# Editing an antibody against ThiS

The target is the sulfur carrier protein ThiS from Nitrospirota.

Target sequence: MQVKINGKAEEISGGTVLDLLRAKKIEPQMVAVEVNDTMLDREHLATTSLNDGDRVEFLFYMGGGR

Starting antibody Fv, each chain numbered sequentially: VH: QVQLVQSGAEVKKPGASVKVSCKASGYNFARYETHWVRQAPGQGLEWMGRIFVKLDDIKYAPRLQDRVTMTRDTSTSTVYMELSSLRSEDTAVYYCARLNIEDDDYWGQGTTVTVSS VL: DVVMTQSPLSLPVTLGQPASISCKSSQSLVSDYGENLLNWFQQRPGQSPRRLIYWASNRDSGVPDRFSGSGSGTDFTLKISRVEAEDVGVYYCMQSLFIPLTFGQGTRLEIK

Backbone model:
Amino acid sequence: MQVKINGKAEEISGGTVLDLLRAKKIEPQMVAVEVNDTMLDREHLATTSLNDGDRVEFLFYMGGGR
Amino acid sequence: QVQLVQSGAEVKKPGASVKVSCKASGYNFARYETHWVRQAPGQGLEWMGRIFVKLDDIKYAPRLQDRVTMTRDTSTSTVYMELSSLRSEDTAVYYCARLNIEDDDYWGQGTTVTVSS
Amino acid sequence: DVVMTQSPLSLPVTLGQPASISCKSSQSLVSDYGENLLNWFQQRPGQSPRRLIYWASNRDSGVPDRFSGSGSGTDFTLKISRVEAEDVGVYYCMQSLFIPLTFGQGTRLEIK
């Protein structure tokens, strides 16, 4: 399926937002995720499915996850 | 272009408070962390905290958390740092900075705060 | 707090010669995904700080390639292959894995 990630179209395998983060090797603690203009709570990363045409925004922390 | 402009120098007495502003332009400031870092005269850098406006997520250095407050005004793209119960060791240059791993950093020009009796 | 220890604290260098700055952390800076959350900053005289390197080895845009970062875990190094006059200033490492974020003491680089 195709989604926009930070404004750029990308092909992904589908699945959840957490699956996308793992595929990109992004630590969930180091990022906040917005899907179609809705900020996701951290506990919803594993339960939010991605659809073809979704807009995904990653907002990265500089650090401080611990 | 990306710019952070801070409020002017402050002279305060012990026990007072100071509120430093950091006005952002050239980017959507709410989508980036704004950090506050201070530097006492002739000393190194000390991280004070950061605010991530879009997420309403604020972290303070534990040593300062009882005295520091970070707020925002989205209508003016401005972040504020307020430090209360000032002491002489709070004399420093206070910087705001946009720090992010996806983009270059940007720093305000610094705000000198002098605490003297 | 994670203690960051830099050496040397004062670094006089002849123009055109290499310079090397060590930074050691009191705890490992390796994230769960294997990244080393160690950053390097430069502060030129009278100026605000500027980041040179993020996550041990990633050079920021506009940073000359004579600057390089290396290391992992607790031991990190910033190298300048050939020092130029504009490199005068204080260099700080900073860890960004743990709250509070903490800086090293700084290394003052001067032309001798």
């Amino acid at each position: 399926m195709q989604v926009k990630i930070n404004g750029k179209a990308e092909e992904i395998s589908g699945g959840t937002v957490l699956d996308l983060l793992r595929a990109k090797k992004i630590e969930p603690q180091m990022v906040a995720v917005e899907v179609n203009d809705t900020m996701l709570d951290r506990e919803h990363l594993a339960t939010t499915s991605l659809n073809d045409g979704d807009r995904v925004e990653f907002l990265f922390y500089m650090g401080g996850g611990r | 272009q990306v710019q952070l402009v801070q409020s002017g120098a402050e002279v305060k007495k012990p026990g007072a408070s100071v509120k430093v502003s950091c006005k952002a332009s050239g980017y959507n400031f709410a989508r980036y962390e704004t950090h506050w870092v201070r530097q006492a005269p002739g000393q190194g850098l000390e991280w004070m905290g950061r605010i991530f406006v879009k997420l309403d997520d604020i972290k303070y250095a534990p040593r300062l958390q009882d005295r520091v407050t970070m707020t925002r005004d989205t209508s003016t793209s401005t972040v504020y740092m307020e430090l209360s119960s000032l002491r002489s060791e709070d004399t420093a240059v206070y910087y705001c900075a946009r720090l992010n791993i996806e983009d270059d950093d940007y720093w305000g020009q610094g705000t000198t705060v002098t605490v003297s009796s | 707090d994670v203690v960051m220890t830099q050496s040397p604290l004062s670094l006089p260098v002849t123009l055109g010669q290499p310079a090397s700055i060590s930074c050691k952390s009191s705890q490992s800076l390796v994230s769960d995904y294997g990244e080393n959350l160690l950053n390097w900053f430069q502060q030129r005289p009278g100026q605000s700080p500027r980041r040179l390197i993020y996550w041990a080895s990633n050079r920021d845009s506009g940073v000359p390639d004579r600057f390089s970062g290396s290391g992992s875990g607790t031991d990190f190094t910033l190298k300048i292959s050939r020092v130029e006059a504009e490199d005068v200033g204080v260099y700080y490492c900073m860890q960004s894995l743990f709250i509070p974020l903490t800086f090293g003491q700084g290394t003052r680089l001067e032309i001798k």

Every structure and binding outcome here is predicted, and none comes from measurement.

## Round 1: light tyrosine 33 to valine

What does trading this ring for a small branched side chain do?

Prediction: The design ranks lower, and the starting antibody remains the parent. Tyrosine rests against target Ile26 and Glu27, whereas valine reaches only Glu27, suggesting that the ring's breadth matters.

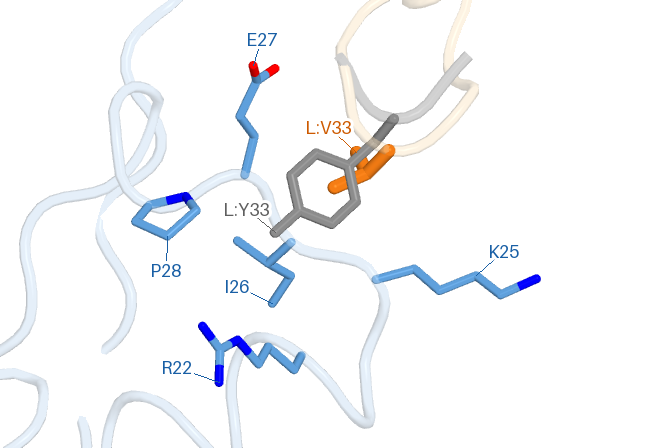
Light tyrosine 33 (gray) to valine (orange), with target residues including Ile26 and Glu27 in blue. The close-ups each come from a single predicted structure, whose polar contacts are dashed; the description keeps to bonds found in a majority of the models.

## Round 2: heavy leucine 55 to lysine

How does a positive charge fare here in CDR-H2?

Prediction: Lysine is expected to reduce affinity and is dropped. Leucine touches target Ala32, Met39 and Tyr61; lysine keeps only Met39. This largely nonpolar patch probably suits a charge poorly.

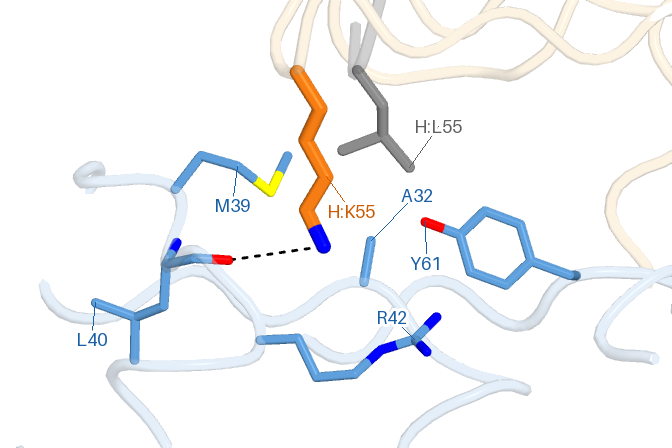
Heavy leucine 55 to lysine, near target Ala32, Met39 and Tyr61.

## Round 3: heavy asparagine 100 to isoleucine

What if this CDR-H3 position turns hydrophobic?

Prediction: The edit ranks lower, so the parent stays. Both residues only graze the target. Heavy Leu55 loses its packing against target Ala32 and Met39, so the cost may be indirect.

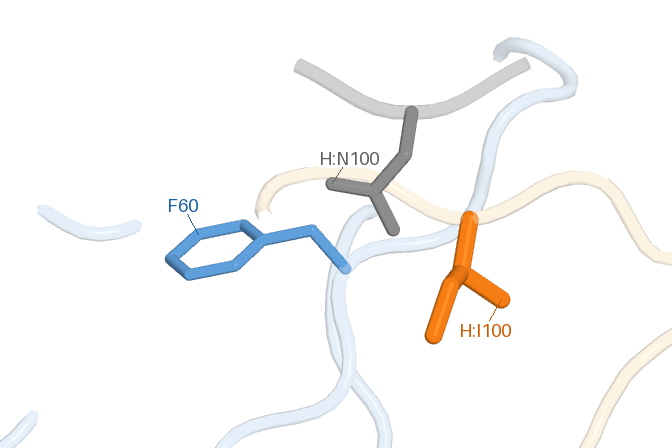
Heavy asparagine 100 to isoleucine, beside target Phe60.

## Round 4: light isoleucine 99 to serine

Does a small polar residue suit this spot in CDR-L3?

Prediction: Serine is expected to enhance affinity and joins the parent. Both residues touch target Gly64 and form a backbone hydrogen bond with target Arg66. Bulk seems unnecessary, though these contacts do not explain the gain.

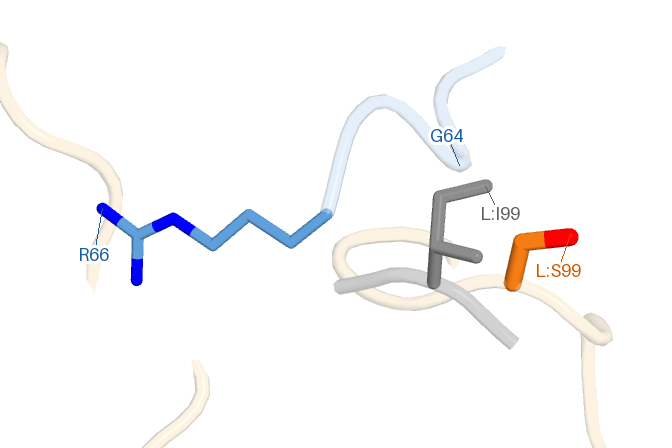
Light isoleucine 99 to serine, with target Gly64 and Arg66.

## Round 5: light serine 99 to alanine

Does the new hydroxyl matter?

Prediction: Alanine ranks about level, and serine stays. The contacts with target Gly64 and Arg66 persist, suggesting that small size counts for more than the hydroxyl.

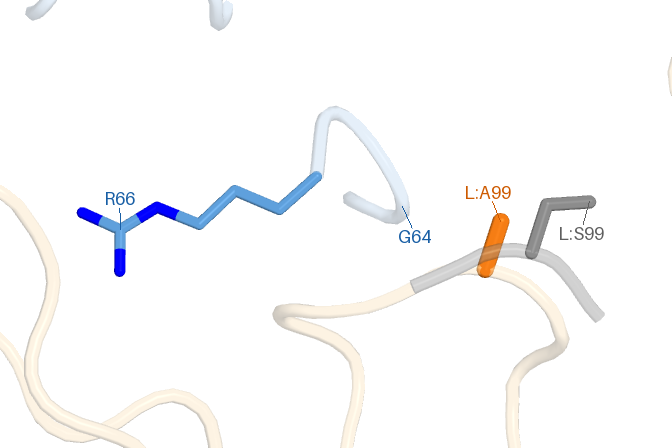
Light serine 99 to alanine, with target Gly64 and Arg66.

## Round 6: heavy leucine 55 to valine

How does a shorter hydrophobic side chain compare?

Prediction: This design ranks higher and becomes the parent. Valine keeps target Ala32 but, in this model, gives up Met39 and Tyr61, while the light Tyr33 backbone gains a hydrogen bond to target Glu27. Taken with lysine's result, this suggests a preference for compact, nonpolar residues.

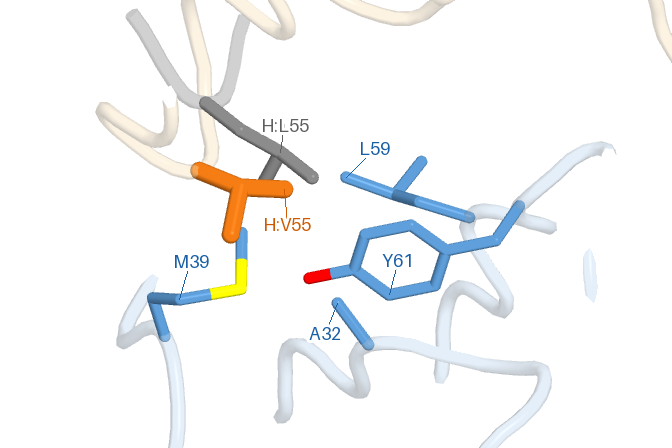
Heavy leucine 55 to valine, near target Ala32, Met39 and Tyr61.

## Round 7: light serine 31 to asparagine

What follows when an amide replaces this CDR-L1 hydroxyl?

Prediction: The edit is expected to enhance affinity and is carried forward. Serine's hydrogen bond to target Glu27 gives way to packing, and light Asp32 replaces light Tyr33 in bonding to Glu27 through its backbone. The loop may fit better this way.

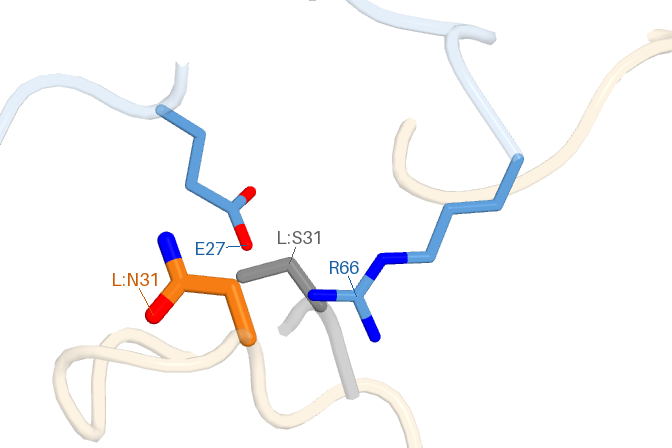
Light serine 31 to asparagine, with target Glu27 and Arg66.

## Round 8: light glutamate 35 to glutamine

Is this negative charge important?

Prediction: Affinity is expected to hold steady, and the parent is unchanged. Either residue merely brushes target Lys25, so there is no salt bridge to lose.

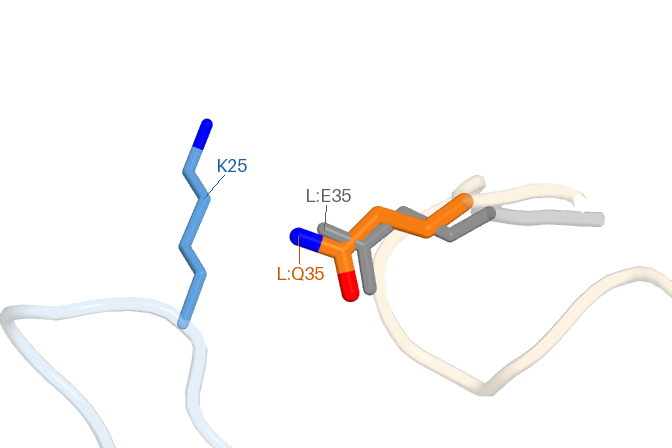
Light glutamate 35 to glutamine, beside target Lys25.

## Round 9: light serine 96 to glycine

What happens without a side chain here?

Prediction: Glycine ranks lower, so serine remains. The backbone hydrogen bond with target Gly64 survives, but packing against target Met62 disappears. Glycine's flexibility may also loosen CDR-L3.

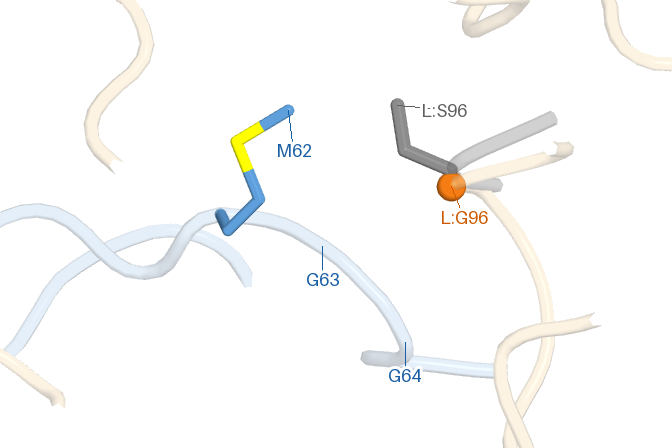
Light serine 96 to glycine, along target Met62, Gly63 and Gly64.

## Round 10: heavy phenylalanine 52 to leucine

How does an aliphatic side chain compare with this ring?

Prediction: Leucine is expected to reduce affinity sharply and is discarded. Phenylalanine spans target Leu59, Phe60 and Tyr61; leucine meets only Tyr61. Salt bridges from heavy Arg31 to target Glu57 and heavy Lys54 to target Glu34 also break, so the ring probably helps seat the surrounding interface.

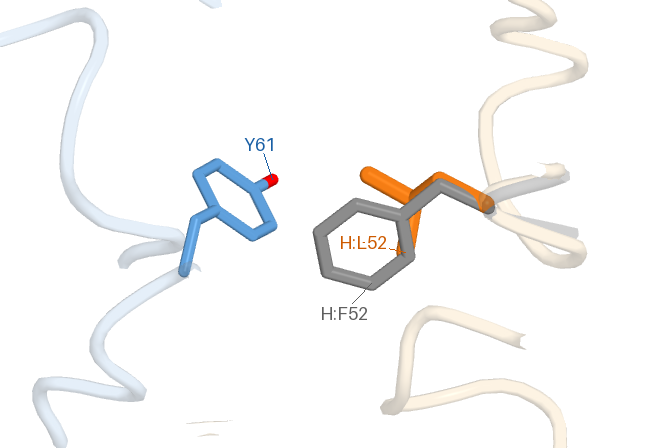
Heavy phenylalanine 52 to leucine, near target Tyr61, with the old binder overlaid on the new pose.

## Round 11: heavy histidine 35 to phenylalanine

What does a larger, less polar ring do?

Prediction: The design ties with the parent, which keeps histidine. A glancing contact with target Met62 becomes proper packing, but heavy Phe52 loses target Phe60. The two changes may cancel.

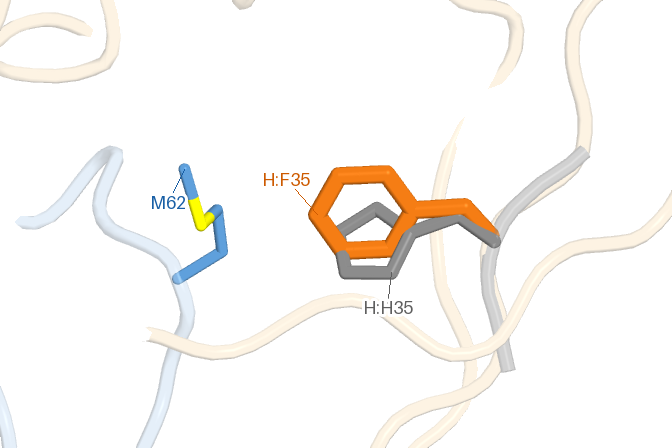
Heavy histidine 35 to phenylalanine, beside target Met62.

## Round 12: heavy glutamate 33 to methionine

What if this CDR-H1 acid becomes nonpolar?

Prediction: The edit ranks far lower and is left behind. Glutamate lies against target Tyr61 and hydrogen-bonds to the target Met62 backbone. Methionine lacks that carboxylate, a plausible cause, but its complex is modelled too uncertainly to read new contacts.

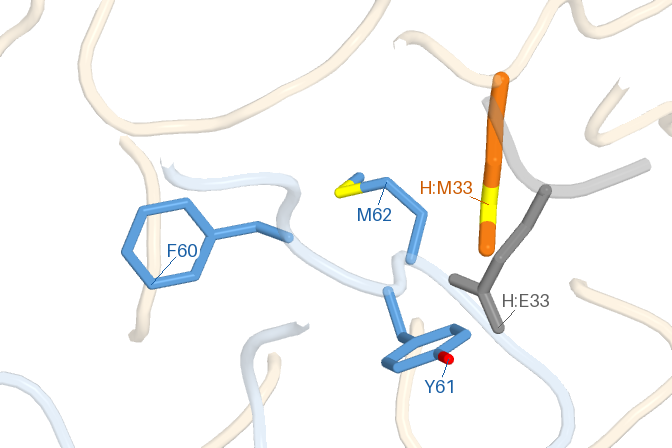
Heavy glutamate 33 to methionine, with target Phe60, Tyr61 and Met62.

## Round 13: light asparagine 31 to lysine

Does a long, positive side chain suit this position?

Prediction: Lysine is expected to reduce affinity, so asparagine stays. It adds a salt bridge to the existing contact with target Glu27 and reaches target Met30. However, light Asp32 loses its salt bridge to target Arg66, and light Tyr33 leaves target Ile26. Such losses apparently outweigh the new charge pair.

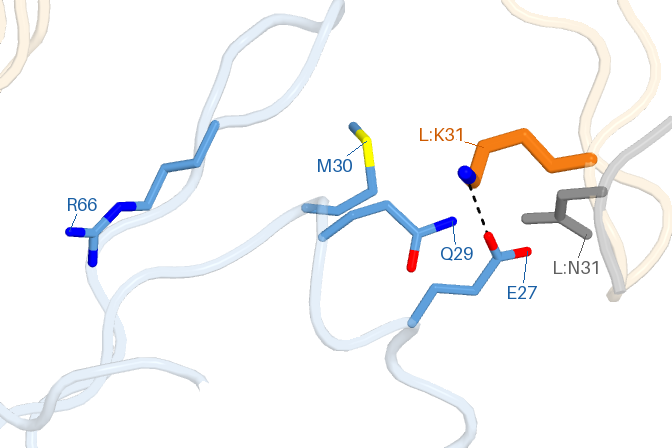
Light asparagine 31 to lysine, among target Glu27, Met30 and Arg66.

## Round 14: heavy isoleucine 101 to aspartate

How does an acid fare here in CDR-H3?

Prediction: It ranks much lower and is not kept. Isoleucine covers target Met30 and Phe60. With aspartate the pose shifts, and the residue instead touches target Met62 and hydrogen-bonds to the target backbone at Tyr61 and Gly63. These bonds seemingly cannot replace the hydrophobic packing.

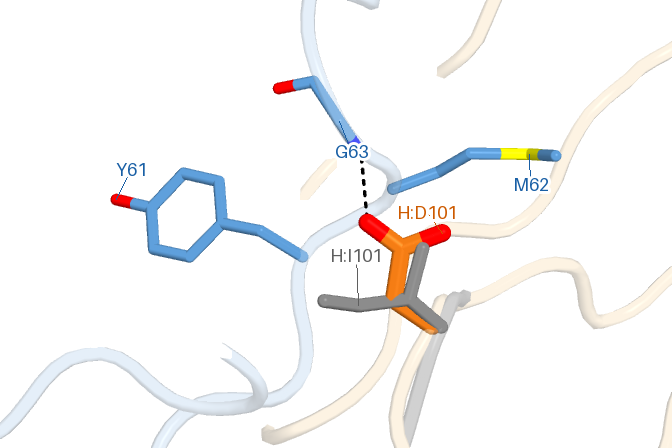
Heavy isoleucine 101 to aspartate, near target Tyr61, Met62 and Gly63, with the old binder overlaid on the new pose.

## Round 15: heavy phenylalanine 52 to isoleucine

What about a side chain that branches closer to the backbone?

Prediction: Isoleucine is expected to reduce affinity greatly, and the parent stands. Like leucine, it retains target Tyr61 but loses Leu59 and Phe60. Hydrophobicity alone appears insufficient without the broad, flat ring.

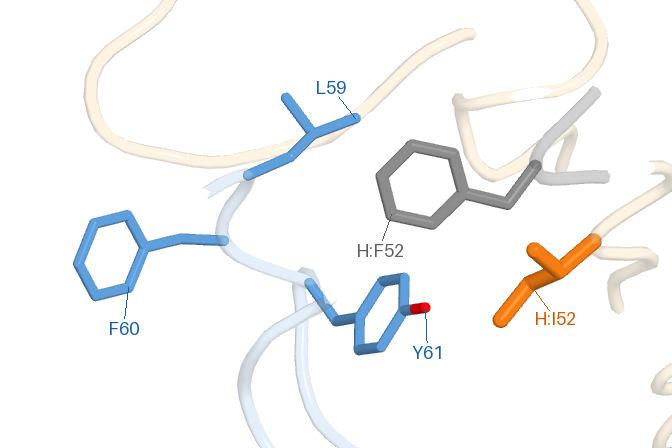
Heavy phenylalanine 52 to isoleucine, with target Leu59, Phe60 and Tyr61.

## Round 16: light phenylalanine 98 to histidine

How does a smaller, polar ring compare?

Prediction: Histidine ranks lower and is set aside. Phenylalanine packs against target Arg66, while histidine only skims target Gly64. Light Leu97 also loses its backbone bonds to target Gly65 and Arg66, so phenylalanine may steady the target's tail.

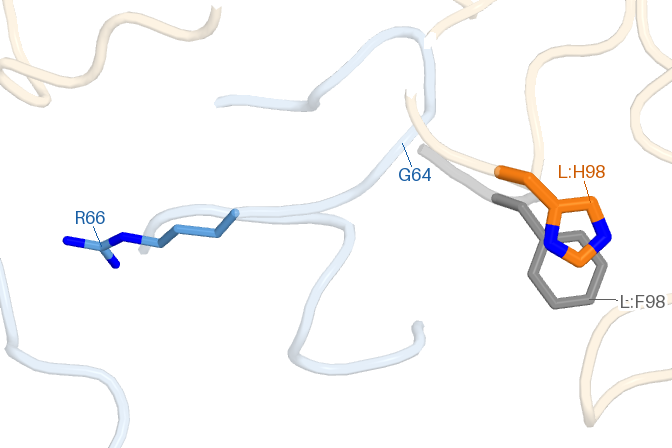
Light phenylalanine 98 to histidine, near target Gly64 and Arg66.

## Round 17: light serine 96 to asparagine

What does a larger polar side chain change?

Prediction: The edit is expected to reduce affinity and is not adopted. Asparagine keeps serine's contacts and adds a hydrogen bond to the target Met62 backbone, but heavy Ile101 and Glu102 both lose target Phe60. The extra bulk may disturb the fit.

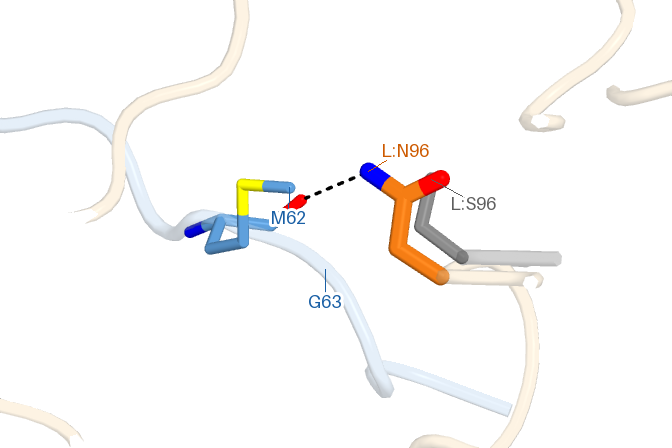
Light serine 96 to asparagine, beside target Met62 and Gly63.

## Round 18: light leucine 101 to serine

What if this leucine becomes small and polar?

Prediction: Serine ranks lower, and leucine is retained. Leucine lightly touches target Met62, Gly63 and Gly64; serine grazes only Met62. Light Ser99 also loses its packing against target Gly64, hinting that leucine supports the loop's shape.

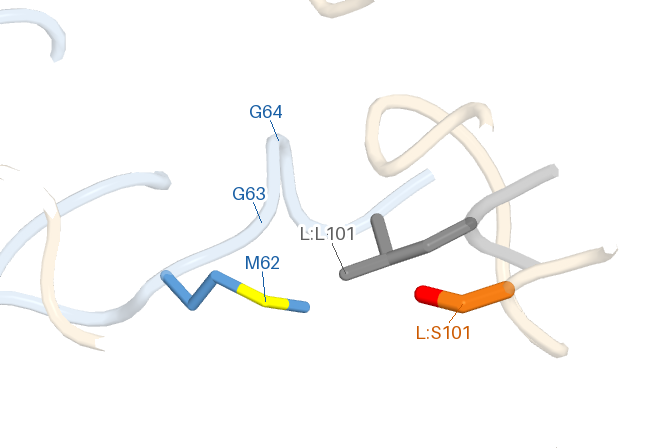
Light leucine 101 to serine, with target Met62, Gly63 and Gly64.

## The final design

The best design combines light isoleucine 99 to serine, heavy leucine 55 to valine and light serine 31 to asparagine. It ranks far higher than the start, and its interface is predicted with confidence.

Final sequence: VH: QVQLVQSGAEVKKPGASVKVSCKASGYNFARYETHWVRQAPGQGLEWMGRIFVKVDDIKYAPRLQDRVTMTRDTSTSTVYMELSSLRSEDTAVYYCARLNIEDDDYWGQGTTVTVSS VL: DVVMTQSPLSLPVTLGQPASISCKSSQSLVNDYGENLLNWFQQRPGQSPRRLIYWASNRDSGVPDRFSGSGSGTDFTLKISRVEAEDVGVYYCMQSLFSPLTFGQGTRLEIK

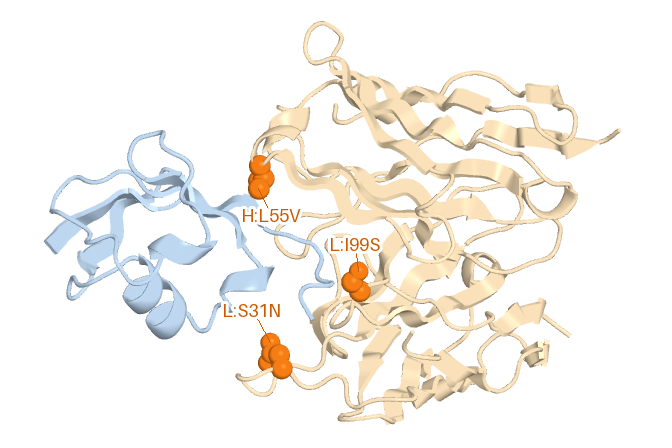
The final complex, with the target pale blue, the binder pale orange and the edited side chains as orange spheres.

## What ThiS wants from a binder

The predictions favor a heavy chain that grips the target from Leu59 to Met62, using an aromatic ring at heavy 52, a hydrogen-bonding carboxylate at heavy 33 and a hydrophobic side chain at heavy 101. Replacing these brings the largest predicted losses. Heavy Arg31 and Lys54 add salt bridges, though no edit tests them.

In the light chain, the models favor backbone pairing between CDR-L3 and target Gly64 to Arg66, supported by light Ser96, Phe98 and Leu101. Light Asn31 and Tyr33 suit the loop around target Glu27. Compact residues are favored at heavy 55 (valine) and light 99 (serine or alanine).

The predictions argue against lysine at heavy 55 or light 31, isoleucine at heavy 100, aspartate at heavy 101, and shrinking or enlarging light 96. A new hydrogen bond or salt bridge can come with lower expected affinity when established contacts give way elsewhere.